Antibody replacements against a lactococcin 972 family bacteriocin

The starting design is an antibody Fv that sits across the strands and adjoining loops of a lactococcin 972 family bacteriocin from Bacillota. All structures and binding outcomes here are computed predictions, not measurements.

Target sequence: MEVFEEDYTLPRLFSYDSGWKSFLGGKWRHGVGSVYVWSKYDHNNKTHKTTVQGAGGQFSYSGWTRAGSRAEASWEKASSGNRAWADVK

Starting design: VH: EVQLVQSGAEVKKPGSSVKVSCKASGGTFSQSHFSWVRQAPGQGLEWMGGITVGLGIPNYAQKFQGRVTITADESTSTAYMELSSLRSEDTAVYYCARRRITSPDIAGISWGQGTLVTVSS VL: NFMLTQPHSVSESPGKTVTISCTRSSGSIGDNFVYWYQQRPGSAPTTVIYRYDDRASGVPDRFSGSIDSSSNSASLTISGLKTEDEADYYCQSVDDSSKEYVFGGGTKLTVL

The predicted pose of the binder on its target:
Amino acid sequence: MEVFEEDYTLPRLFSYDSGWKSFLGGKWRHGVGSVYVWSKYDHNNKTHKTTVQGAGGQFSYSGWTRAGSRAEASWEKASSGNRAWADVK
Amino acid sequence: EVQLVQSGAEVKKPGSSVKVSCKASGGTFSQSHFSWVRQAPGQGLEWMGGITVGLGIPNYAQKFQGRVTITADESTSTAYMELSSLRSEDTAVYYCARRRITSPDIAGISWGQGTLVTVSS
Amino acid sequence: NFMLTQPHSVSESPGKTVTISCTRSSGSIGDNFVYWYQQRPGSAPTTVIYRYDDRASGVPDRFSGSIDSSSNSASLTISGLKTEDEADYYCQSVDDSSKEYVFGGGTKLTVL
């Protein structure tokens, strides 16, 4: 199993959206909105998951999601240090 | 709606440990974040820590670091909080609270009924 | 860690308006969302306000939340007070550096 982590830090007044990008054979999109750090990960061929870390250093995660279904996670954003991950089995 | 039922009241001696359970029904247990909050008699609410189910990664208040263990068991849909090295000032009602983690539009936080833990010699 | 300071008690007559303050000791009140909980005697808390000003489902619109950056505080306002509003009220936020949830000391509301 390969784990890939993308870390970004955003100011509280800043929004961010990665757009859809290819990652580990799937399509990954993540960002920080007005309220949430969020992540979406689609994979047509493998069981997959996504995880975020937000306010209070707490994590939200999609669970292992079957191929063809969207993995989603969100949590209230921290003022900085929000993180998102995507992974496959 | 998720319903949380906690284990019954306990009387403990100083130096012992207590493990409180919080069984969830309704909703999806794997889509949960659980917090543990305590309230000493006549006092306010105090956060002890929490856990994201499935990840198994707890986060603890510094005050309880080293004495508290928070876990979740998906097979029984039950979250646990264990507090060791009990002192008389640990006498409190212990609450679990559950919040959904897979939807940004969270309708509510569910609270258990509370568990009284009395620490006395 | 920052602290959240609430008045110990507030009181007001039925039909009137009360405001319960929640002042943050360091950092900005706008850095981390504030929640409000109601706790009646002998009962578990219930959430009345999410994220500064969003009412929880089933909470009357006479309950409202706000923040004020100049005083570095959040407020719970209850208009049209009813005797059923007598309860303890807690504000809560999160400290990102210590990774802890922080509760205010609580406010006893009496409706006379």

Numbering runs sequentially along each chain. Heavy-chain His33, Arg99 and Ile101 gather around target Trp75, while heavy-chain Thr52, Leu55 and Ile57 lie against target Phe59. Target Glu76 forms salt bridges with heavy-chain Arg99 and light-chain Arg51. This design is the first template, the running best against which a candidate is compared.

Candidate 1. If the heavy-chain G54Y + R99H variant were made, would it lose grip on the target? Prediction: Yes, its grip would loosen. In the template, heavy-chain Gly54 only grazes target Tyr61, while heavy-chain Arg99 rests on target Trp75 and pairs with target Glu76. Histidine is shorter and mostly uncharged, so it may forfeit that salt bridge. The candidate cannot be placed reliably, however, and neither replacement can be blamed alone.

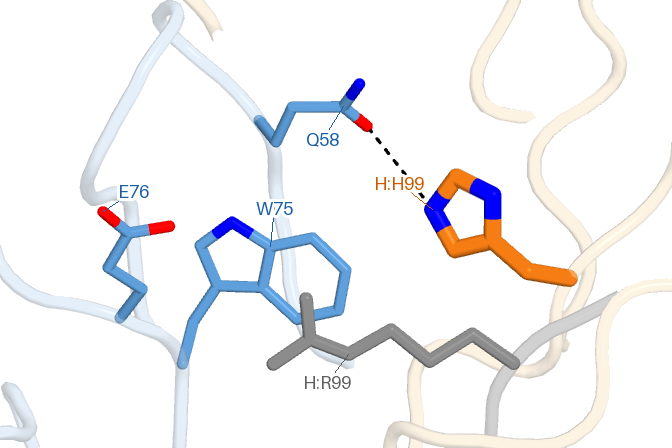
Heavy-chain R99H beside target Gln58, Trp75 and Glu76, with the old side chain gray, the new one orange and target residues blue. These views use one predicted model apiece and draw its polar contacts as dashes; only those that persist from model to model count as bonds in the text.

Candidate 2. Light-chain D95Q would impair recognition of the target: true? Prediction: True, recognition would be impaired. Light-chain Asp95, in CDR-L3, merely brushes target Gly56, and the glutamine variant's position is uncertain. The contacts do not explain the decline.

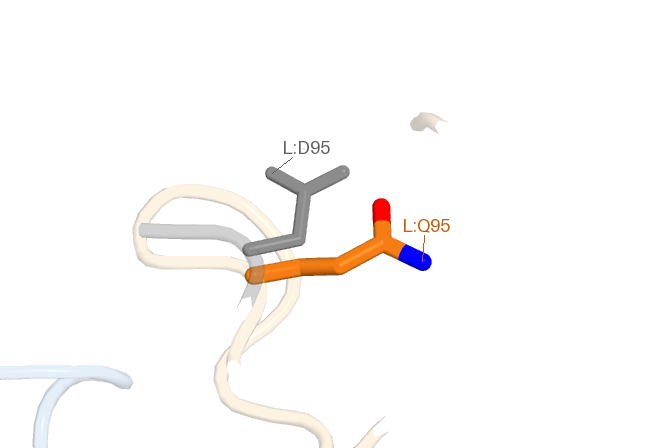
Light-chain D95Q, with no target residue near enough to draw.

Candidate 3. Could heavy-chain I101T + T102P cost the binder some of its grip? Prediction: No, the grip tightens greatly. In CDR-H3, Thr101 still touches target Ser60, but the backbone hydrogen bond to that serine passes from heavy-chain position 101 to 102. Where heavy-chain Thr102 hardly reached target Tyr61, proline lies against target Ala73 and bonds backbone to backbone with target Ser74. Heavy-chain Pro104 gains contact with target Trp75 but loses its hydrogen bond to target Tyr36. Proline's rigid ring may shape the loop to fit the target's strands, though the two replacements are tested together. Both enter the template.

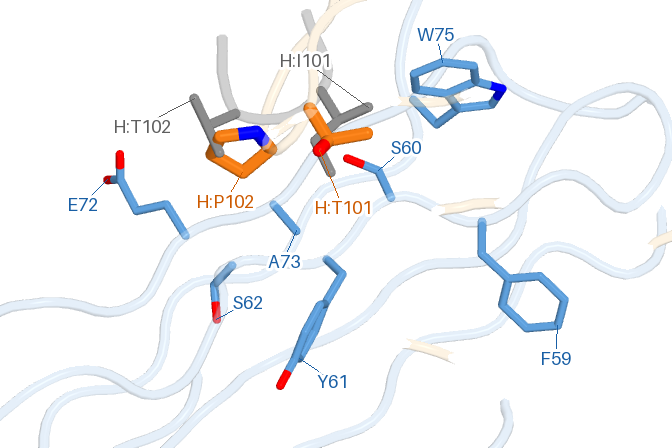
Heavy-chain I101T + T102P with target Ser60, Tyr61, Ala73 and Trp75.

Candidate 4. Suppose heavy-chain A107H were swapped in. Would that be an upgrade for binding? Prediction: No, more of a wash. Neither side chain at this CDR-H3 position keeps in touch with the target, which may explain the tolerance. Heavy-chain Leu55 loses contact with target Thr51 at no clear cost. The template keeps alanine.

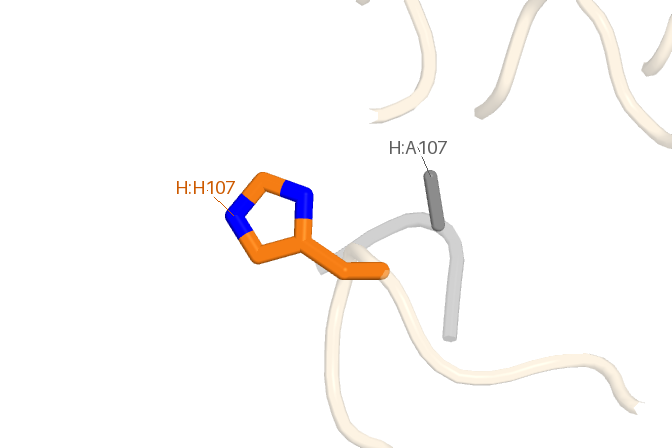
Heavy-chain A107H, with no target residue within drawing range.

Candidate 5. What is the expected affinity change for heavy-chain P102K + light-chain K99N? Prediction: A large decrease. Heavy-chain Lys102 gives up proline's hydrogen bonds to target Ser60 and Ser74 and its fit against target Ala73. Light-chain Asn99 stays against target Gly56 and Gly57 and adds a hydrogen bond to the latter's backbone. That makes the missing proline the likelier cause, although this pair does not isolate it.

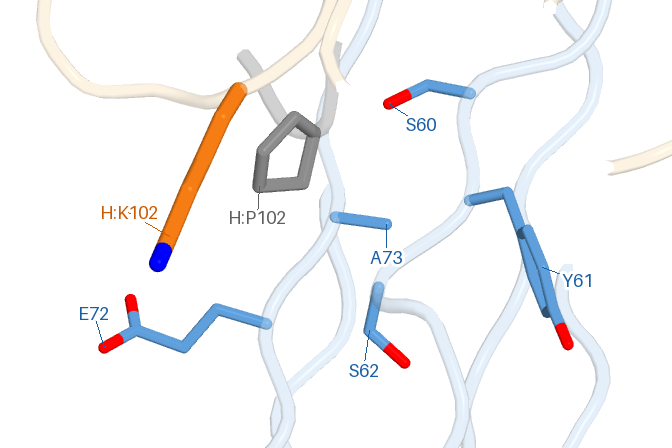
Heavy-chain P102K near target Ser60, Glu72 and Ala73.

Candidate 6. If made, would the heavy-chain H33D + light-chain D96S variant lose grip? Prediction: Yes, its grip would loosen sharply. In the template, heavy-chain His33 lies against target Gln58 and Trp75, and light-chain Asp96 hydrogen-bonds to target Ser79 and the backbones of target Gly56 and Ser79. No dependable bound arrangement emerges for the candidate. A charged aspartate may suit the tryptophan surface poorly, serine may be too short to keep those bonds, or both.

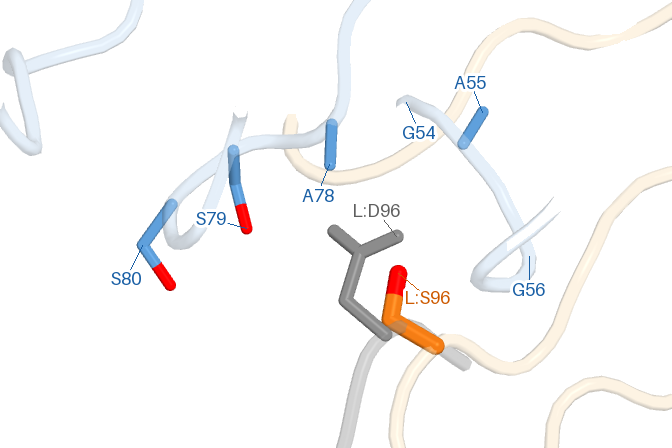
Light-chain D96S among target Gly56, Ala78 and Ser79.

Candidate 7. Is it true that heavy-chain R99Y + S103N would impair recognition? Prediction: True, and severely. Heavy-chain Tyr99 makes no lasting contact, losing arginine's salt bridge to target Glu76 and its contact with target Trp75. Heavy-chain position 103 only skims target Ser60 and Ser74 with either side chain, so the loss of arginine is the more plausible explanation.

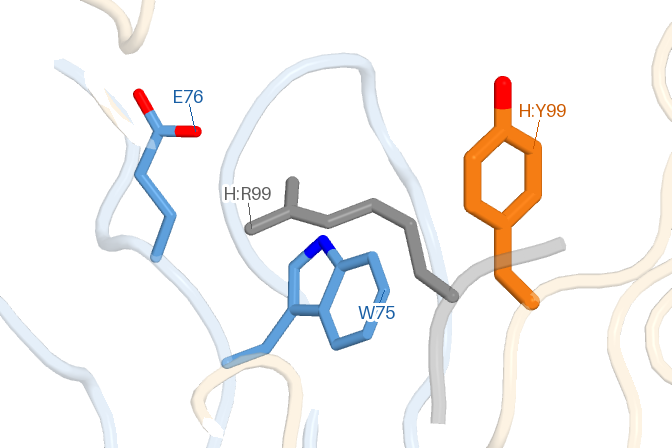
Heavy-chain R99Y with target Trp75 and Glu76.

Candidate 8. Could heavy-chain R99F + R100V cost the binder some grip? Prediction: Yes, the grip loosens greatly. Heavy-chain Phe99 cannot form a salt bridge with target Glu76 and scarcely meets target Trp75, while heavy-chain Val100 loses arginine's faint contact with that tryptophan. Heavy-chain Pro102 also loses its hydrogen bonds, suggesting a wider disturbance of CDR-H3. An aromatic ring seems a poor substitute for a long, positive side chain here, though either replacement could contribute.

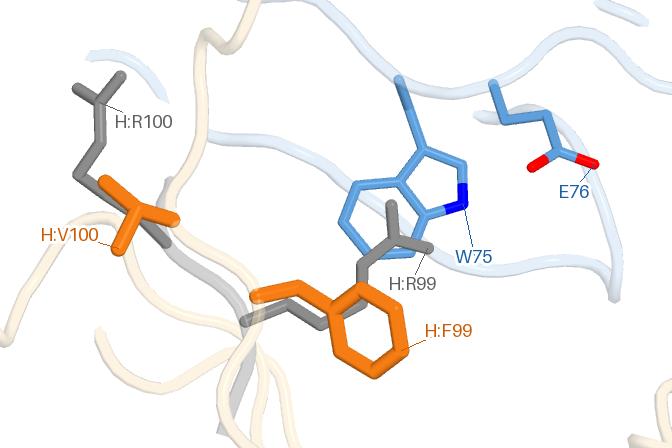
Heavy-chain R99F + R100V with target Trp75 and Glu76.

Candidate 9. Would swapping in heavy-chain P104N be an upgrade for binding? Prediction: No, a downgrade. Heavy-chain Pro104 nestles against target Tyr36 and Trp75, whereas asparagine only grazes target Tyr36 and Ser74. Proline rings often stack well on aromatic side chains, and a polar amide probably fits this patch less well.

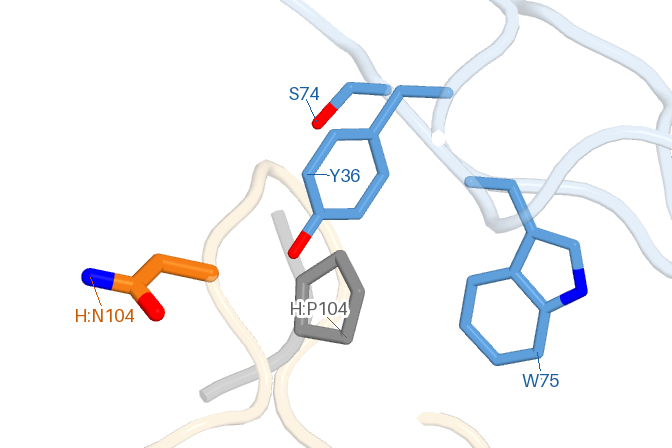
Heavy-chain P104N beside target Tyr36, Ser74 and Trp75.

Candidate 10. What affinity change is expected for light-chain S98A? Prediction: An increase. Neither serine nor alanine at this CDR-L3 position holds a contact with the target. Elsewhere, target Gln58 gains a hydrogen bond from heavy-chain His33 and contact with heavy-chain Asn59, while losing its hydrogen bond to light-chain Tyr101. Some contacts with target Gly56 also disappear. The benefit is presumably indirect, and these mixed shifts do not clearly explain it. S98A joins the template.

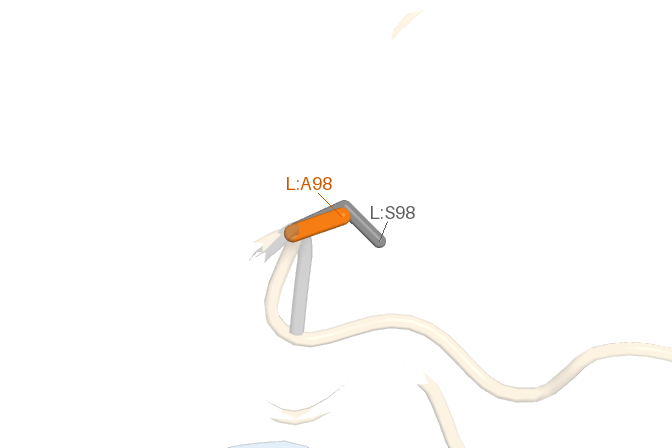
Light-chain S98A, with no target residue close enough to show.

Candidate 11. If the heavy-chain P102I variant were made, would it lose grip? Prediction: Yes, its grip would loosen a great deal. Isoleucine only brushes target Glu72 and Ser74, without proline's backbone hydrogen bonds or contact with target Ala73. Heavy-chain Pro104 also leaves target Trp75. This lone replacement shows that the proline matters in the model, probably for the loop shape it imposes more than for hydrophobicity.

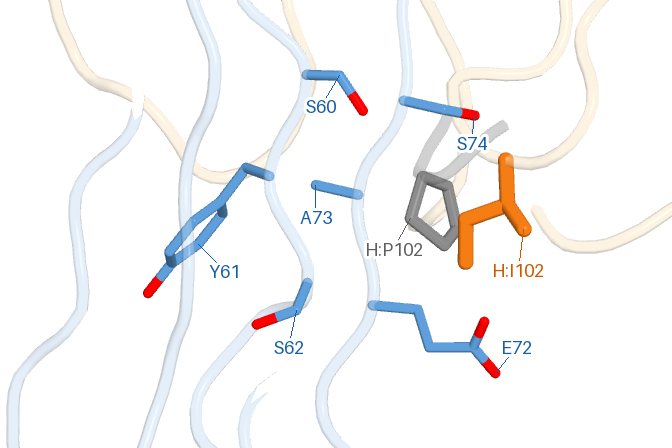
Heavy-chain P102I near target Ser60, Glu72, Ala73 and Ser74.

Candidate 12. Suppose heavy-chain L55E + light-chain Y101N were introduced. Would that upgrade binding? Prediction: No, it would be a downgrade. Heavy-chain Leu55, in CDR-H2, covers target Thr51, Phe59 and Tyr61. Glutamate keeps only the tyrosine contact and adds a salt bridge to target Lys49. Light-chain Asn101 hydrogen-bonds to target Gln58 where tyrosine had rested against it. The new polar bonds apparently fail to repay the lost packing, though each site's share is unknown.

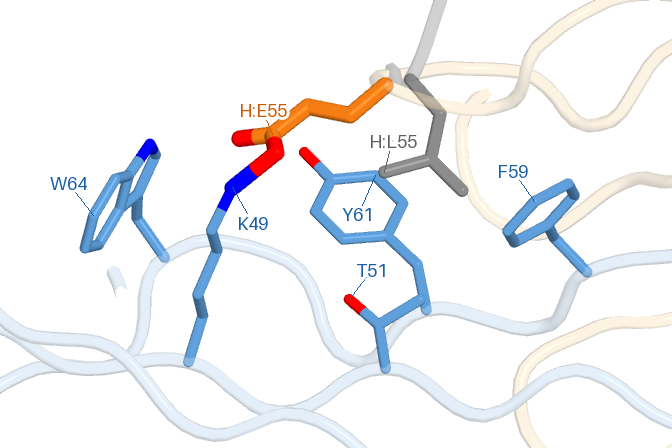
Heavy-chain L55E with target Lys49, Thr51, Phe59 and Tyr61.

Candidate 13. Could heavy-chain L55I cost the binder any grip? Prediction: No, the grip stays about as before. Isoleucine lets go of target Thr51 but still lies against target Phe59 and Tyr61, suggesting that nonpolar contact with these rings is what counts. Leucine remains in the template.

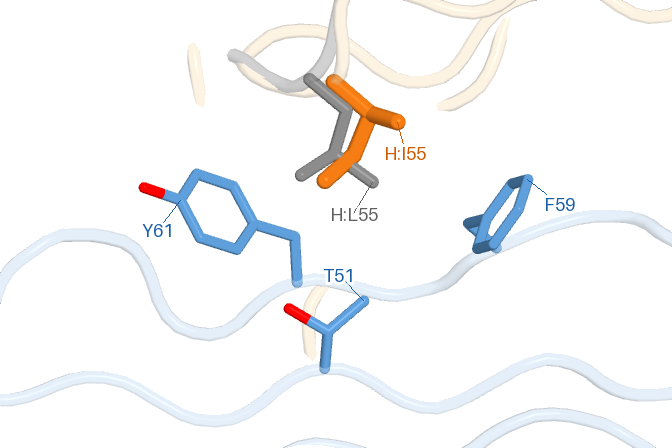
Heavy-chain L55I with target Thr51, Phe59 and Tyr61.

Candidate 14. Would swapping in heavy-chain H33N upgrade binding? Prediction: No, it is roughly a wash. In CDR-H1, asparagine drops histidine's contacts with target Gln58, stays against target Trp75 and hydrogen-bonds to the backbone of target Phe59, a bond that heavy-chain Thr52 loses. Heavy-chain Ile57 regains contact with that phenylalanine. Gains and losses seem to balance, and the template keeps histidine.

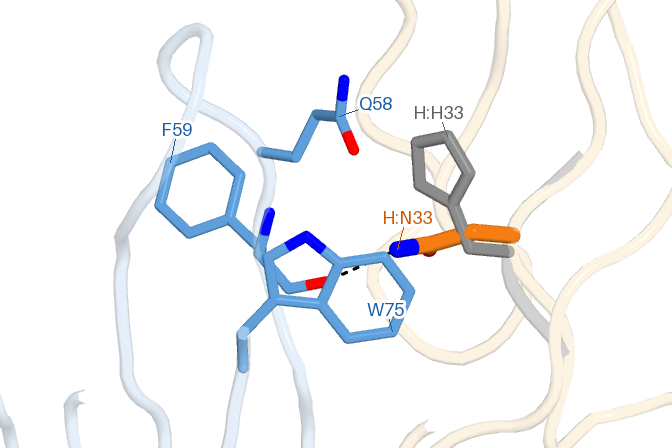
Heavy-chain H33N beside target Gln58, Phe59 and Trp75.

Candidate 15. What is the expected affinity change for heavy-chain G54L + L55T? Prediction: A large decrease. Both new side chains meet target Tyr61, but heavy-chain Thr55 lacks leucine's contacts with target Thr51 and Phe59, and heavy-chain Thr101 leaves target Ser60. Threonine may be too small and polar for this patch, or removing glycine may strain CDR-H2. The pair cannot separate these possibilities.

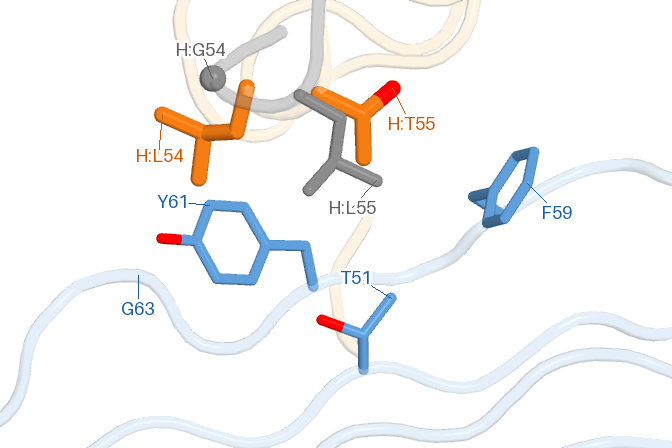
Heavy-chain G54L + L55T with target Thr51, Phe59, Tyr61 and Gly63.

The best design overall carries heavy-chain I101T + T102P and light-chain S98A. Its interface is modeled with confidence, and it is predicted to bind far better than the starting design.

Final design: VH: EVQLVQSGAEVKKPGSSVKVSCKASGGTFSQSHFSWVRQAPGQGLEWMGGITVGLGIPNYAQKFQGRVTITADESTSTAYMELSSLRSEDTAVYYCARRRTPSPDIAGISWGQGTLVTVSS VL: NFMLTQPHSVSESPGKTVTISCTRSSGSIGDNFVYWYQQRPGSAPTTVIYRYDDRASGVPDRFSGSIDSSSNSASLTISGLKTEDEADYYCQSVDDSAKEYVFGGGTKLTVL

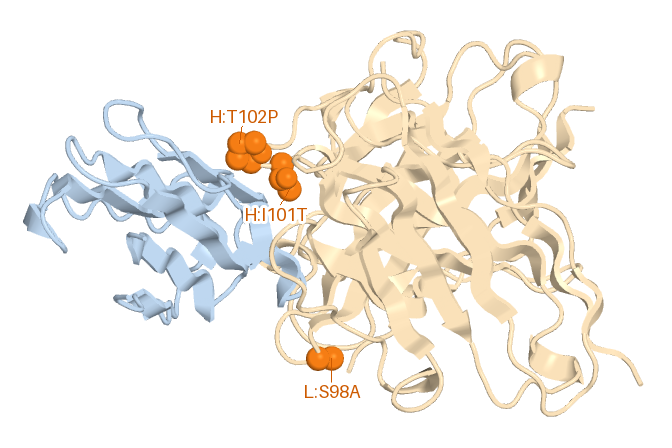
The whole final complex, with the target pale blue, the binder pale orange and side chains that differ from the start as orange spheres.

What does this target want from a binder? The predictions favor a CDR-H3 fitted to its strands, with heavy-chain Pro102 bonding through its backbone to target Ser60 and Ser74, and heavy-chain Pro104 against target Tyr36 and Trp75. They favor a long, positive side chain at heavy-chain position 99, joining light-chain Arg51 and Tyr35 around target Glu76, although that position is never changed alone. Heavy-chain position 55 suits leucine or isoleucine against target Phe59 and Tyr61, and heavy-chain position 33 accepts histidine or asparagine beside target Trp75. On the light-chain side, they favor Asp95, Ala98 and, less certainly, Asp96 for its hydrogen bonds to the target's loops. They argue against replacing either CDR-H3 proline, removing the charge facing target Glu76, or trading close contact with the target's aromatic rings for polar bonds.